# Designing a minibinder for a 3-isopropylmalate dehydratase subunit

The target was the small subunit of 3-isopropylmalate dehydratase from Caulobacteraceae.

Target sequence: MSEPFKTLTSRTLTLSQANIDTDQIIPARFLTTTTREGLGKAAFYDWRYEADGSPKPEAILNRIDPTEQRILLAGKNFACGSSREHAPWALLDYGFRAVISTEIADIFTSNALKNGFLPIVVDQAVWDDLAAHPEQPVTIDLEAGEVRRGNAPPVPFKVESFARQCLLNGVDTLGWLQTHMPAIEAFERAHEPETAA

Starting binder: DDSDELYEALAKYLDKDKVEKLKKLAKENPDDGLDYIAEIVFKSEKNVPYLLLFAKWFLFVKKYEKGKISEKSVRSKKKRFLRILKQ

The predicted pose of the binder on its target:
């Protein structure tokens, strides 16, 4: 994990297709040969590239600035299919930090949260409003648990409590445990004064 | 095997079904075991220092498997943690 996720303000990118699966997010052929870095090139590869590897100029994912559109607005049943930790890795490396959908696969949700990628489920009415205003900046406030846009009422969302704590602090599980190391060491000294020989 | 005594001692502080799940997860994938014990620690209201000590054991074993510490250090730390957990 690198940076704490507290507040993200960004425009969205809409991929309205239902049932975007993990093979579409990252084809299986990229799972054995790629480190985490550079995996963003593999994100949605078959939508972005011809068979010869040349980019498809009409593909929306080849036409956006991923530093300006860091929130994916995805069709129903996002990230269905097999469990793949490479899917959130590819989305993160491409430039996305969060996805908003009406339904997100539970297995993907778990993998995404462990890797610092934030999945948010909203009602269809909220989704439709976001999709109708693609130029409108959206603020995801993890500390408050809200999605905010323009003058519309905030939309609450929930994140599993341990995952939320890790995201807010910009740590993975190891990093979270390491923040407690001074307390662990004090406890050891109090209950076993003899150090290891 | 090497950790069996520590899992037995952990049962004083954590429900048996969670100890068994932790043991199974750790055997299948040490990172899944680490995630589970960290989640348990975060959500627990009681025995937190003992649970944290056990989580530290997971980190120590991971360093050993990567060749970063000696077997003698692992045995010494195991004895120390057992003394504390069995109190």
């Amino acid at each position: 994990m690198s940076e704490p996720f507290k507040t993200l303000t960004s425009r969205t990118l809409t991929l309205s297709q239902a049932n975007i699966d993990t093979d579409q997010i990252i084809p299986a052929r990229f799972l054995t040969t790629t480190t985490r870095e550079g995996l963003g090139k593999a994100a949605f590869y078959d939508w972005r590239y011809e068979a010869d590897g040349s980019p498809k100029p009409e593909a929306i994912l080849n036409r956006i600035d991923p530093t300006e559109q860091r929130i994916l607005l995805a069709g129903k049943n996002f990230a269905c299919g097999s469990s793949r930790e490479h899917a959130p890795w590819a989305l993160l490396d491409y430039g996305f930090r969060a996805v908003i959908s009406t339904e997100i696969a539970d297995i993907f949700t778990s993998n995404a949260l462990k890797n610092g990628f934030l999945p948010i489920v909203v009602d269809q009415a909220v989704w439709d409003d976001l999709a109708a205003h693609p130029e409108q900046p959206v603020t995801i406030d993890l500390e408050a648990g809200e999605v905010r846009r323009g003058n519309a009422p905030p939309v609450p969302f929930k994140v599993e409590s341990f995952a939320r704590q890790c995201l807010l602090n910009g740590v993975d599980t190891l990093g979270w445990l390491q923040t407690h190391m001074p307390a662990i060491e004090a406890f050891e000294r109090a209950h076993e004064p003899e150090t290891a020989a | 095997d090497d950790s069996d005594e520590l899992y037995e001692a952990l049962a004083k502080y954590l429900d048996k079904d969670k100890v068994e799940k932790l043991k199974k997860l750790a055997k299948e994938n040490p990172d899944d075991g680490l995630d589970y014990i960290a989640e348990i620690v975060f959500k627990s209201e009681k025995n937190v220092p003992y649970l944290l000590l056990f989580a530290k054991w997971f980190l120590f074993v991971k360093k050993y498997e990567k060749g970063k510490i000696s077997e003698k250090s692992v045995r010494s730390k195991k004895k120390r943690f057992l003394r504390i957990l069995k109190q």

All structures and binding effects here are model predictions, and experiments might show otherwise.

## Step 1: L52A and R83N

With L52A and R83N, predicted binding stayed about level. The binder's Leu52 had rested against target His180 and Ile184, whereas alanine reached only Ile184. Asn83 gave up a salt bridge to target Glu192, while binder Lys56 gained one to target Glu185, perhaps in compensation. The starting design remained the incumbent.

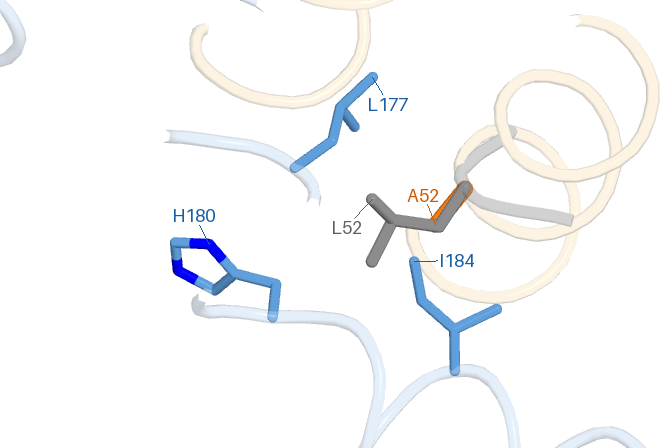
L52A, with the old side chain in gray, the new one in orange, and target Leu177, His180 and Ile184 in blue. Each close-up shows one of several predicted models, with close polar atoms joined by dashes; the discussion ignores those that don't recur across predictions.

## Step 2: A38V and E39K

A38V with E39K was computed to be roughly binding-neutral. Val38 kept alanine's contacts with target Phe162 and Trp176 and exchanged Leu177 for Thr173. Lys39 removed a negative charge from beside target Glu160 and leaned on Phe162. Any relief of repulsion brought no net benefit in this pairing, and neither substitution was kept.

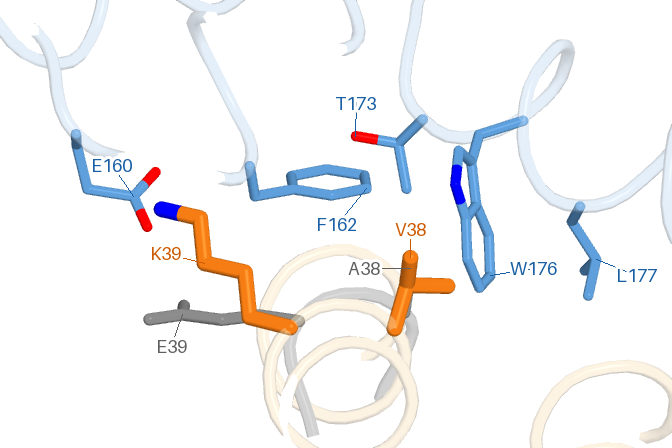
A38V and E39K beside target Glu160, Phe162, Thr173, Trp176 and Leu177.

## Step 3: L34F and V41T

The change was L34F with V41T, and the predicted hold on the target was tighter. Phe34 retained leucine's contacts with target Thr173 and Leu177 and added Leu174, while Thr41 met target Trp176 as valine had. The larger ring plausibly covered this nonpolar patch better, although neither substitution was tested alone. Both entered the new incumbent.

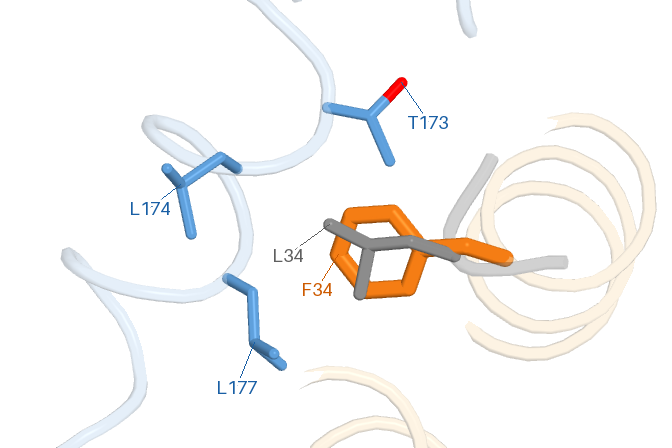
L34F beside target Thr173, Leu174 and Leu177.

## Step 4: A38L, P49T, R83F and Q87N

Had A38L, P49T, R83F and Q87N been adopted, the target would have been held more weakly, by prediction. Leu38 added contacts with target Thr173 and Leu177, and Thr49 stayed against target Phe187. However, Phe83 traded the salt bridge to target Glu192 for contact with Pro193, and the shorter Asn87 lost a hydrogen bond to the backbone of target His191. These polar losses may have outweighed the added packing. The incumbent stood.

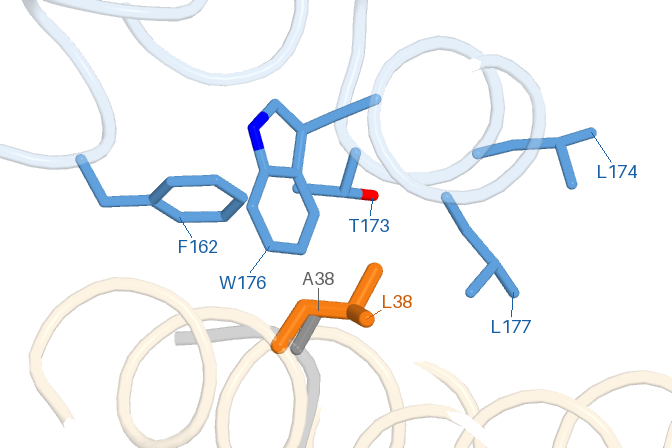
A38L among target Phe162, Thr173, Leu174, Trp176 and Leu177.

## Step 5: E39K, P49L, K56R and V74L

E39K, P49L, K56R and V74L could be thought of as about neutral for predicted binding. Lys39 lay against target Glu160 and Phe162, Leu49 added target Ala183, and Arg56 bridged to target Glu185 as well as Glu188. Binder position 74 made no lasting contact in either form. The extra contacts yielded no clear advantage, so the incumbent was retained.

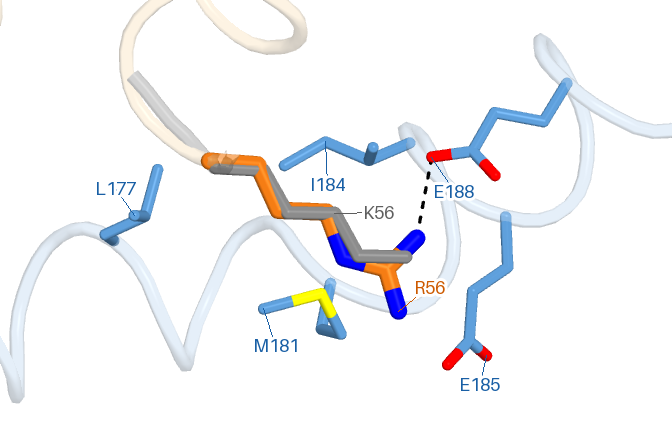
K56R beside target Met181, Ile184, Glu185 and Glu188.

## Step 6: D35H, F42Q, F81L and R83V

Given D35H, F42Q, F81L and R83V, predicted binding dropped sharply. The binder's Phe42 had lain against target Ser161, Phe162, Gln165 and Trp176; glutamine made hydrogen bonds to Ser161 and Gln165 but left Trp176. Salt bridges from binder positions 35, 80 and 83 to target Lys114, Glu188 and Glu192, respectively, disappeared, and Leu81 lost a marginal contact. The new hydrogen bonds apparently could not offset the combined losses, and the set was discarded.

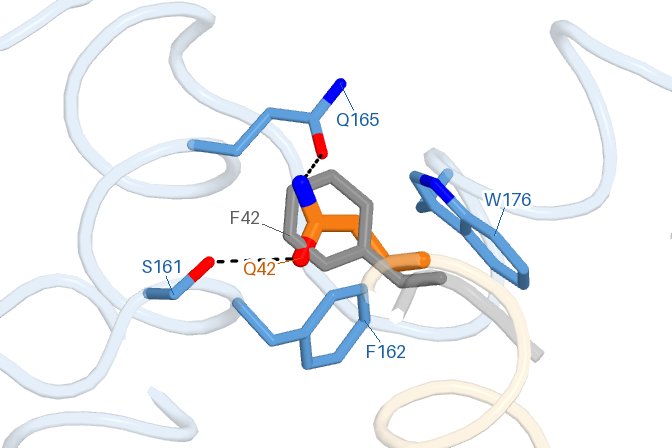
F42Q among target Ser161, Phe162, Gln165 and Trp176.

## Step 7: D35E, F42L, P49I and I84T

D35E, F42L, P49I and I84T were a large loss for predicted binding and were not kept. The variant could not be placed reliably on the target, so its contacts were unknown. In the incumbent, Asp35 had paired with target Lys114, Phe42 had covered target Phe162, and both Pro49 and Ile84 had met target Phe187. Disturbing these separate sites together may have left too little to anchor the binder.

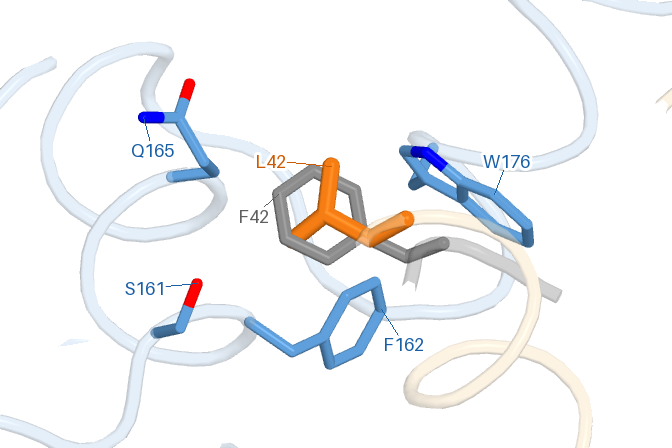
F42L with target Ser161, Phe162, Gln165 and Trp176.

## Step 8: D35F, E39K, Y50Q and K56H

The substitutions were D35F, E39K, Y50Q and K56H, and their computed effect was a tighter hold. Phe35 surrendered aspartate's salt bridge to target Lys114 and hydrogen bond to Thr173, lying instead against Lys114 and Phe162. His56 gave up the bridge to target Glu188, kept Met181 and added Leu177 and Ile184. Lys39 removed the like charge near target Glu160, and Gln50 stayed on target Phe187.

Covering nonpolar surface may have been worth more than the salt bridges, which must compete with water, but no substitution could be credited individually. All four passed into the new incumbent.

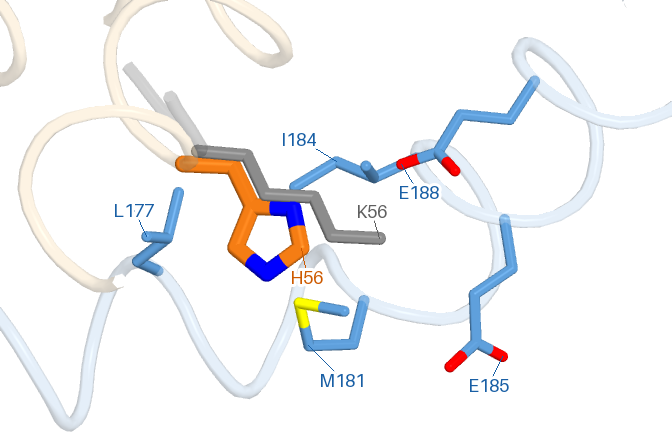
K56H beside target Leu177, Met181, Ile184 and Glu188.

## Step 9: F42I and F81N

Had F42I and F81N been adopted, a far weaker hold on the target would have been expected. Ile42 kept target Ser161 and Phe162 but exchanged Gln165 for Trp176, and binder Phe34 lost target Leu174. Asn81 only grazed target Glu188, as phenylalanine had. A branched side chain may have fitted poorly in place of the flat ring at 42, or Phe81 may have supported the binder's own fold. The incumbent stood.

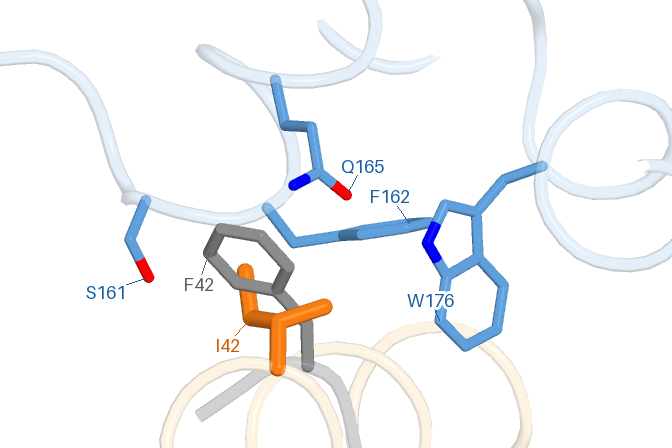
F42I among target Ser161, Phe162, Gln165 and Trp176.

## Step 10: F34L, F35D, F42Y and H56R

F34L, F35D, F42Y and H56R amounted to a downgrade in predicted binding. Asp35 restored the salt bridge to target Lys114, Arg56 bridged to target Glu185 and Glu188, and Tyr42 added target Trp176. Meanwhile, binder positions 34, 35 and 56 lost target Leu174, Phe162 and Leu177, respectively. This again suggested that nonpolar packing counted for more here than charge pairing, though the tyrosine hydroxyl might also have been costly. None was carried forward.

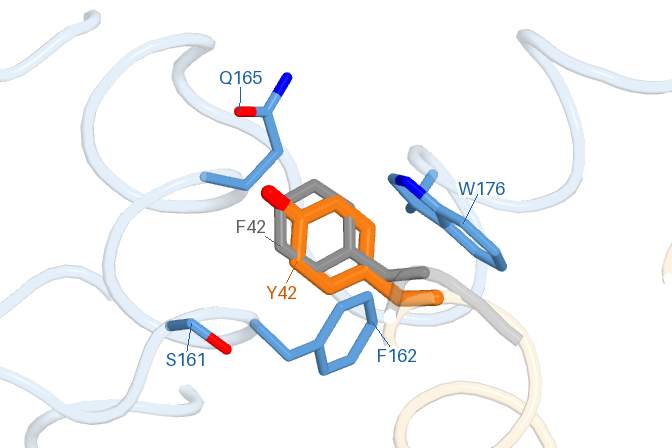
F42Y among target Ser161, Phe162, Gln165 and Trp176.

## Step 11: A38V and L52S

With A38V and L52S, modelled binding fell steeply, and the pair was rejected. Val38 added target Thr173, while Ser52 kept target Ile184 but lost Trp176 and His180. Both Val38 and a small residue at 52, alanine, had been tolerated in earlier combinations, so size alone was an incomplete explanation. Serine's polarity may have mattered, or this incumbent may have depended more on Leu52.

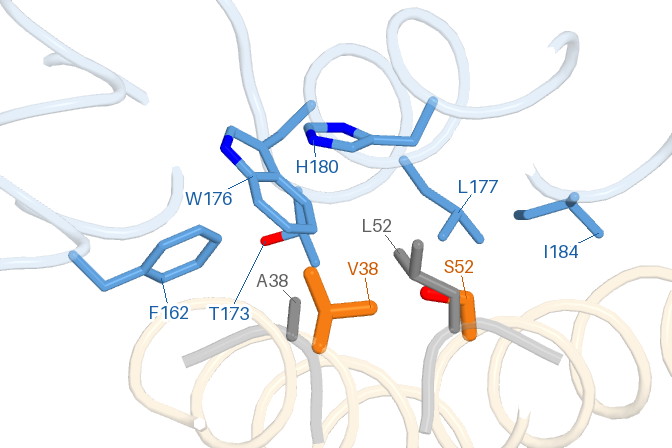
A38V and L52S with target Phe162, Thr173, Trp176, His180 and Ile184.

## Step 12: N29W, L59V, K77Y and R80N

N29W, L59V, K77Y and R80N were a heavy loss for computed binding. The binder shifted on the target, and none of the new side chains made a stable contact. Its Leu59 had packed against target Leu174 and Leu177, and its Arg80 had bridged to target Glu188 and Glu192. Those losses probably mattered more than the faint contacts of binder Asn29 and Lys77. The incumbent was unchanged.

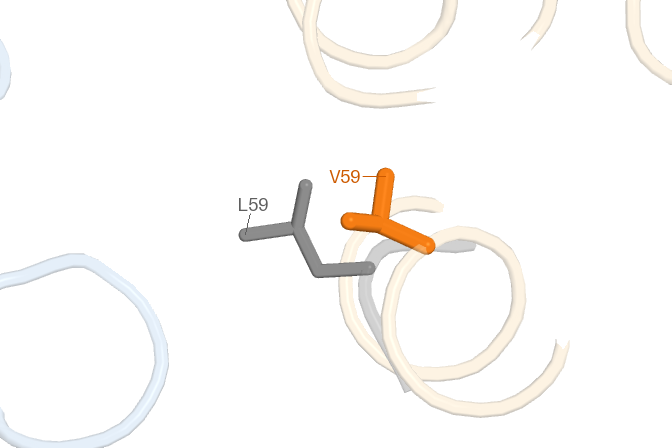
L59V, with the old binder superimposed on the new pose and no target residue near enough to draw.

## Step 13: D32R, F34N, F35V and R80N

The change comprised D32R, F34N, F35V and R80N, and the predicted hold was much looser. No dependable bound structure emerged, leaving only the old contacts to interpret. Binder Asp32 had paired with target Lys114, which arginine would tend to repel. The set also removed the binder's rings at 34 and 35 and the charge at 80 that had engaged target Glu188 and Glu192. It was discarded.

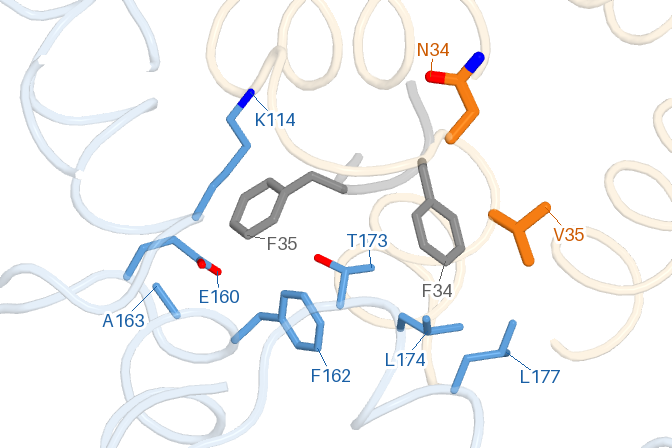
F35V and F34N, with the variant superimposed on the earlier pose, near target Lys114, Phe162, Thr173, Leu174 and Leu177.

## Step 14: F34L, K39R, F42Y and N47Y

Adopting F34L, K39R, F42Y and N47Y would have left the target far more weakly held, according to the prediction. Leu34 lost target Leu177, but Arg39 kept lysine's partners, Tyr42 added target Trp176, and binder position 47 stayed out of contact. Binder Arg83 even regained its bridge to target Glu192. The contacts did not explain so large a decline. The incumbent remained.

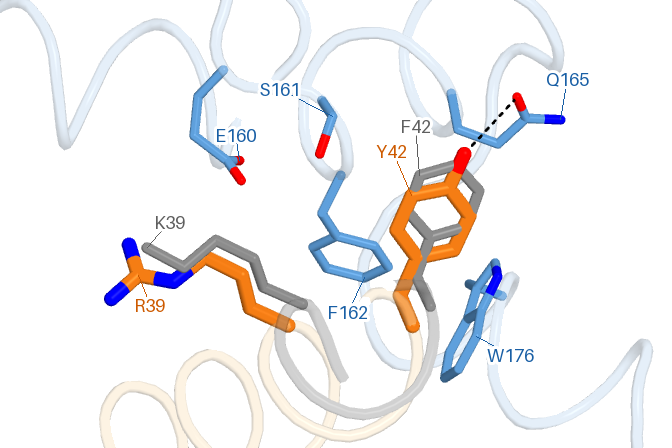
F42Y and K39R beside target Glu160, Ser161, Phe162, Gln165 and Trp176.

## Step 15: A38P and K77D

A38P with K77D could be regarded as a severe downgrade to predicted binding, and neither was kept. The variant's placement was too uncertain to assign contacts. Binder Ala38 had faced target Phe162 and Trp176 from within a helix, which proline, lacking a backbone amide hydrogen, was likely to distort. Asp77 also put a negative charge where lysine had brushed target Glu188.

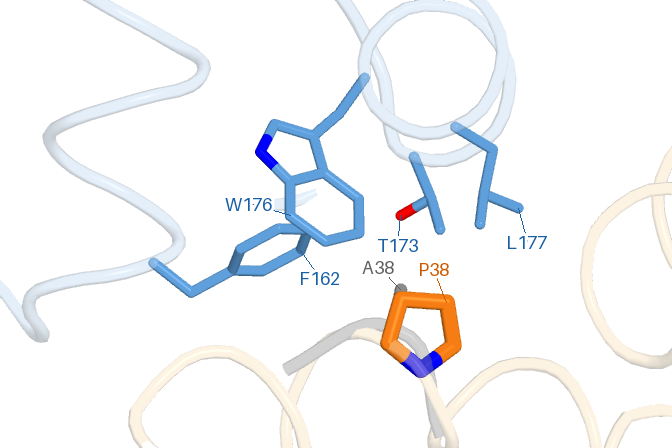
A38P with target Phe162, Thr173, Trp176 and Leu177.

## Step 16: L52I and A55L

Given L52I and A55L, computed binding dropped greatly. Ile52 retained target Ile184 but lost Trp176 and His180. Leu55 pressed against target Trp176 and Leu177, where alanine had scarcely reached Leu177. Branching near the backbone at 52 and added bulk a helical turn away may have spoiled the fit, even though both residues stayed nonpolar. The incumbent stood.

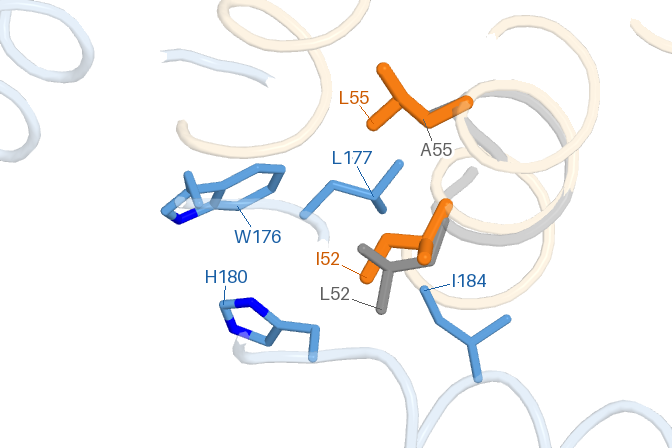
L52I and A55L beside target Trp176, Leu177, His180 and Ile184.

## Step 17: D31V and F81Y

D31V with F81Y was a loss for predicted binding. Val31 removed a like charge near target Glu85 and made no steady contact itself. Tyr81 turned a glancing contact with target Glu188 into packing and a hydrogen bond. These seemingly favorable changes did not account for the result, and neither was retained.

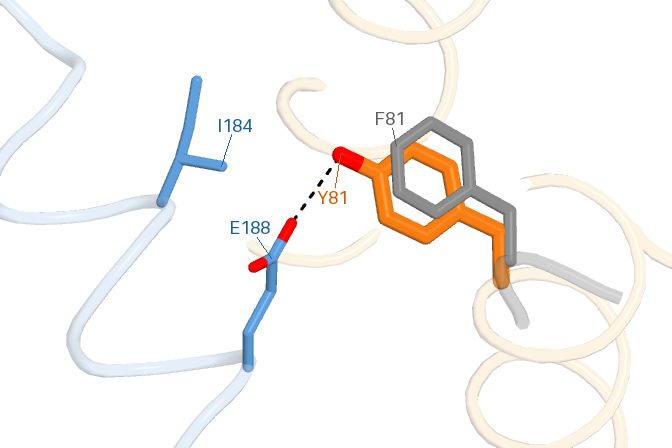
F81Y beside target Ile184 and Glu188.

## The final design and the target's preferences

The best design was the incumbent from step 8, carrying L34F, D35F, E39K, V41T, Y50Q and K56H. It was predicted to bind better than the starting binder, and its interface was modelled with confidence.

Final sequence: DDSDELYEALAKYLDKDKVEKLKKLAKENPDDGFFYIAKITFKSEKNVPQLLLFAHWFLFVKKYEKGKISEKSVRSKKKRFLRILKQ

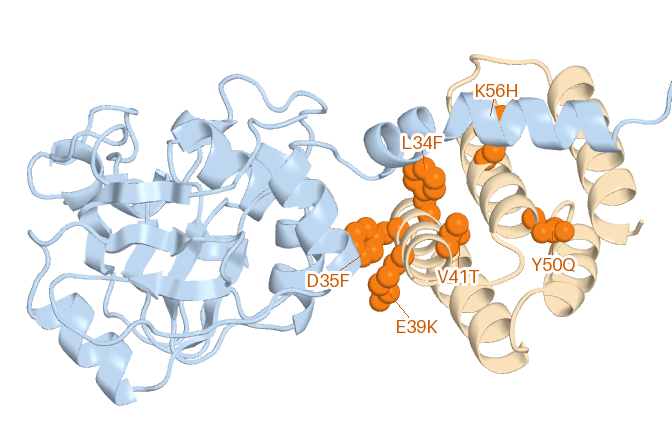
The whole final complex, with the target in pale blue, the binder in pale orange and side chains that differ from the start as orange spheres.

The predictions favored a binder that covered the target's nonpolar helical surface. On one binder helix, this meant phenylalanines at 34, 35 and 42, spanning target Phe162, Leu174 and Leu177, with a small, helix-compatible residue at 38. On the next, it meant Leu52, His56 and Leu59 against the target stretch from Leu174 to Ile184, with alanine at 55. Around this core, binder Asp32, Lys43 and Arg80 supplied complementary charges to target Lys114, Glu160 and the Glu188/Glu192 pair, respectively, while binder Pro49, Gln50 and Ile84 met target Phe187.

The predictions disfavored combinations that replaced binder Phe42, Arg80 or Phe81, shortened Leu59, put proline at 38, or put serine or isoleucine at 52. Because substitutions always came in groups, these preferences remained inferences. Extra salt bridges and hydrogen bonds did not reliably improve predicted binding, particularly when nonpolar packing was lost alongside them.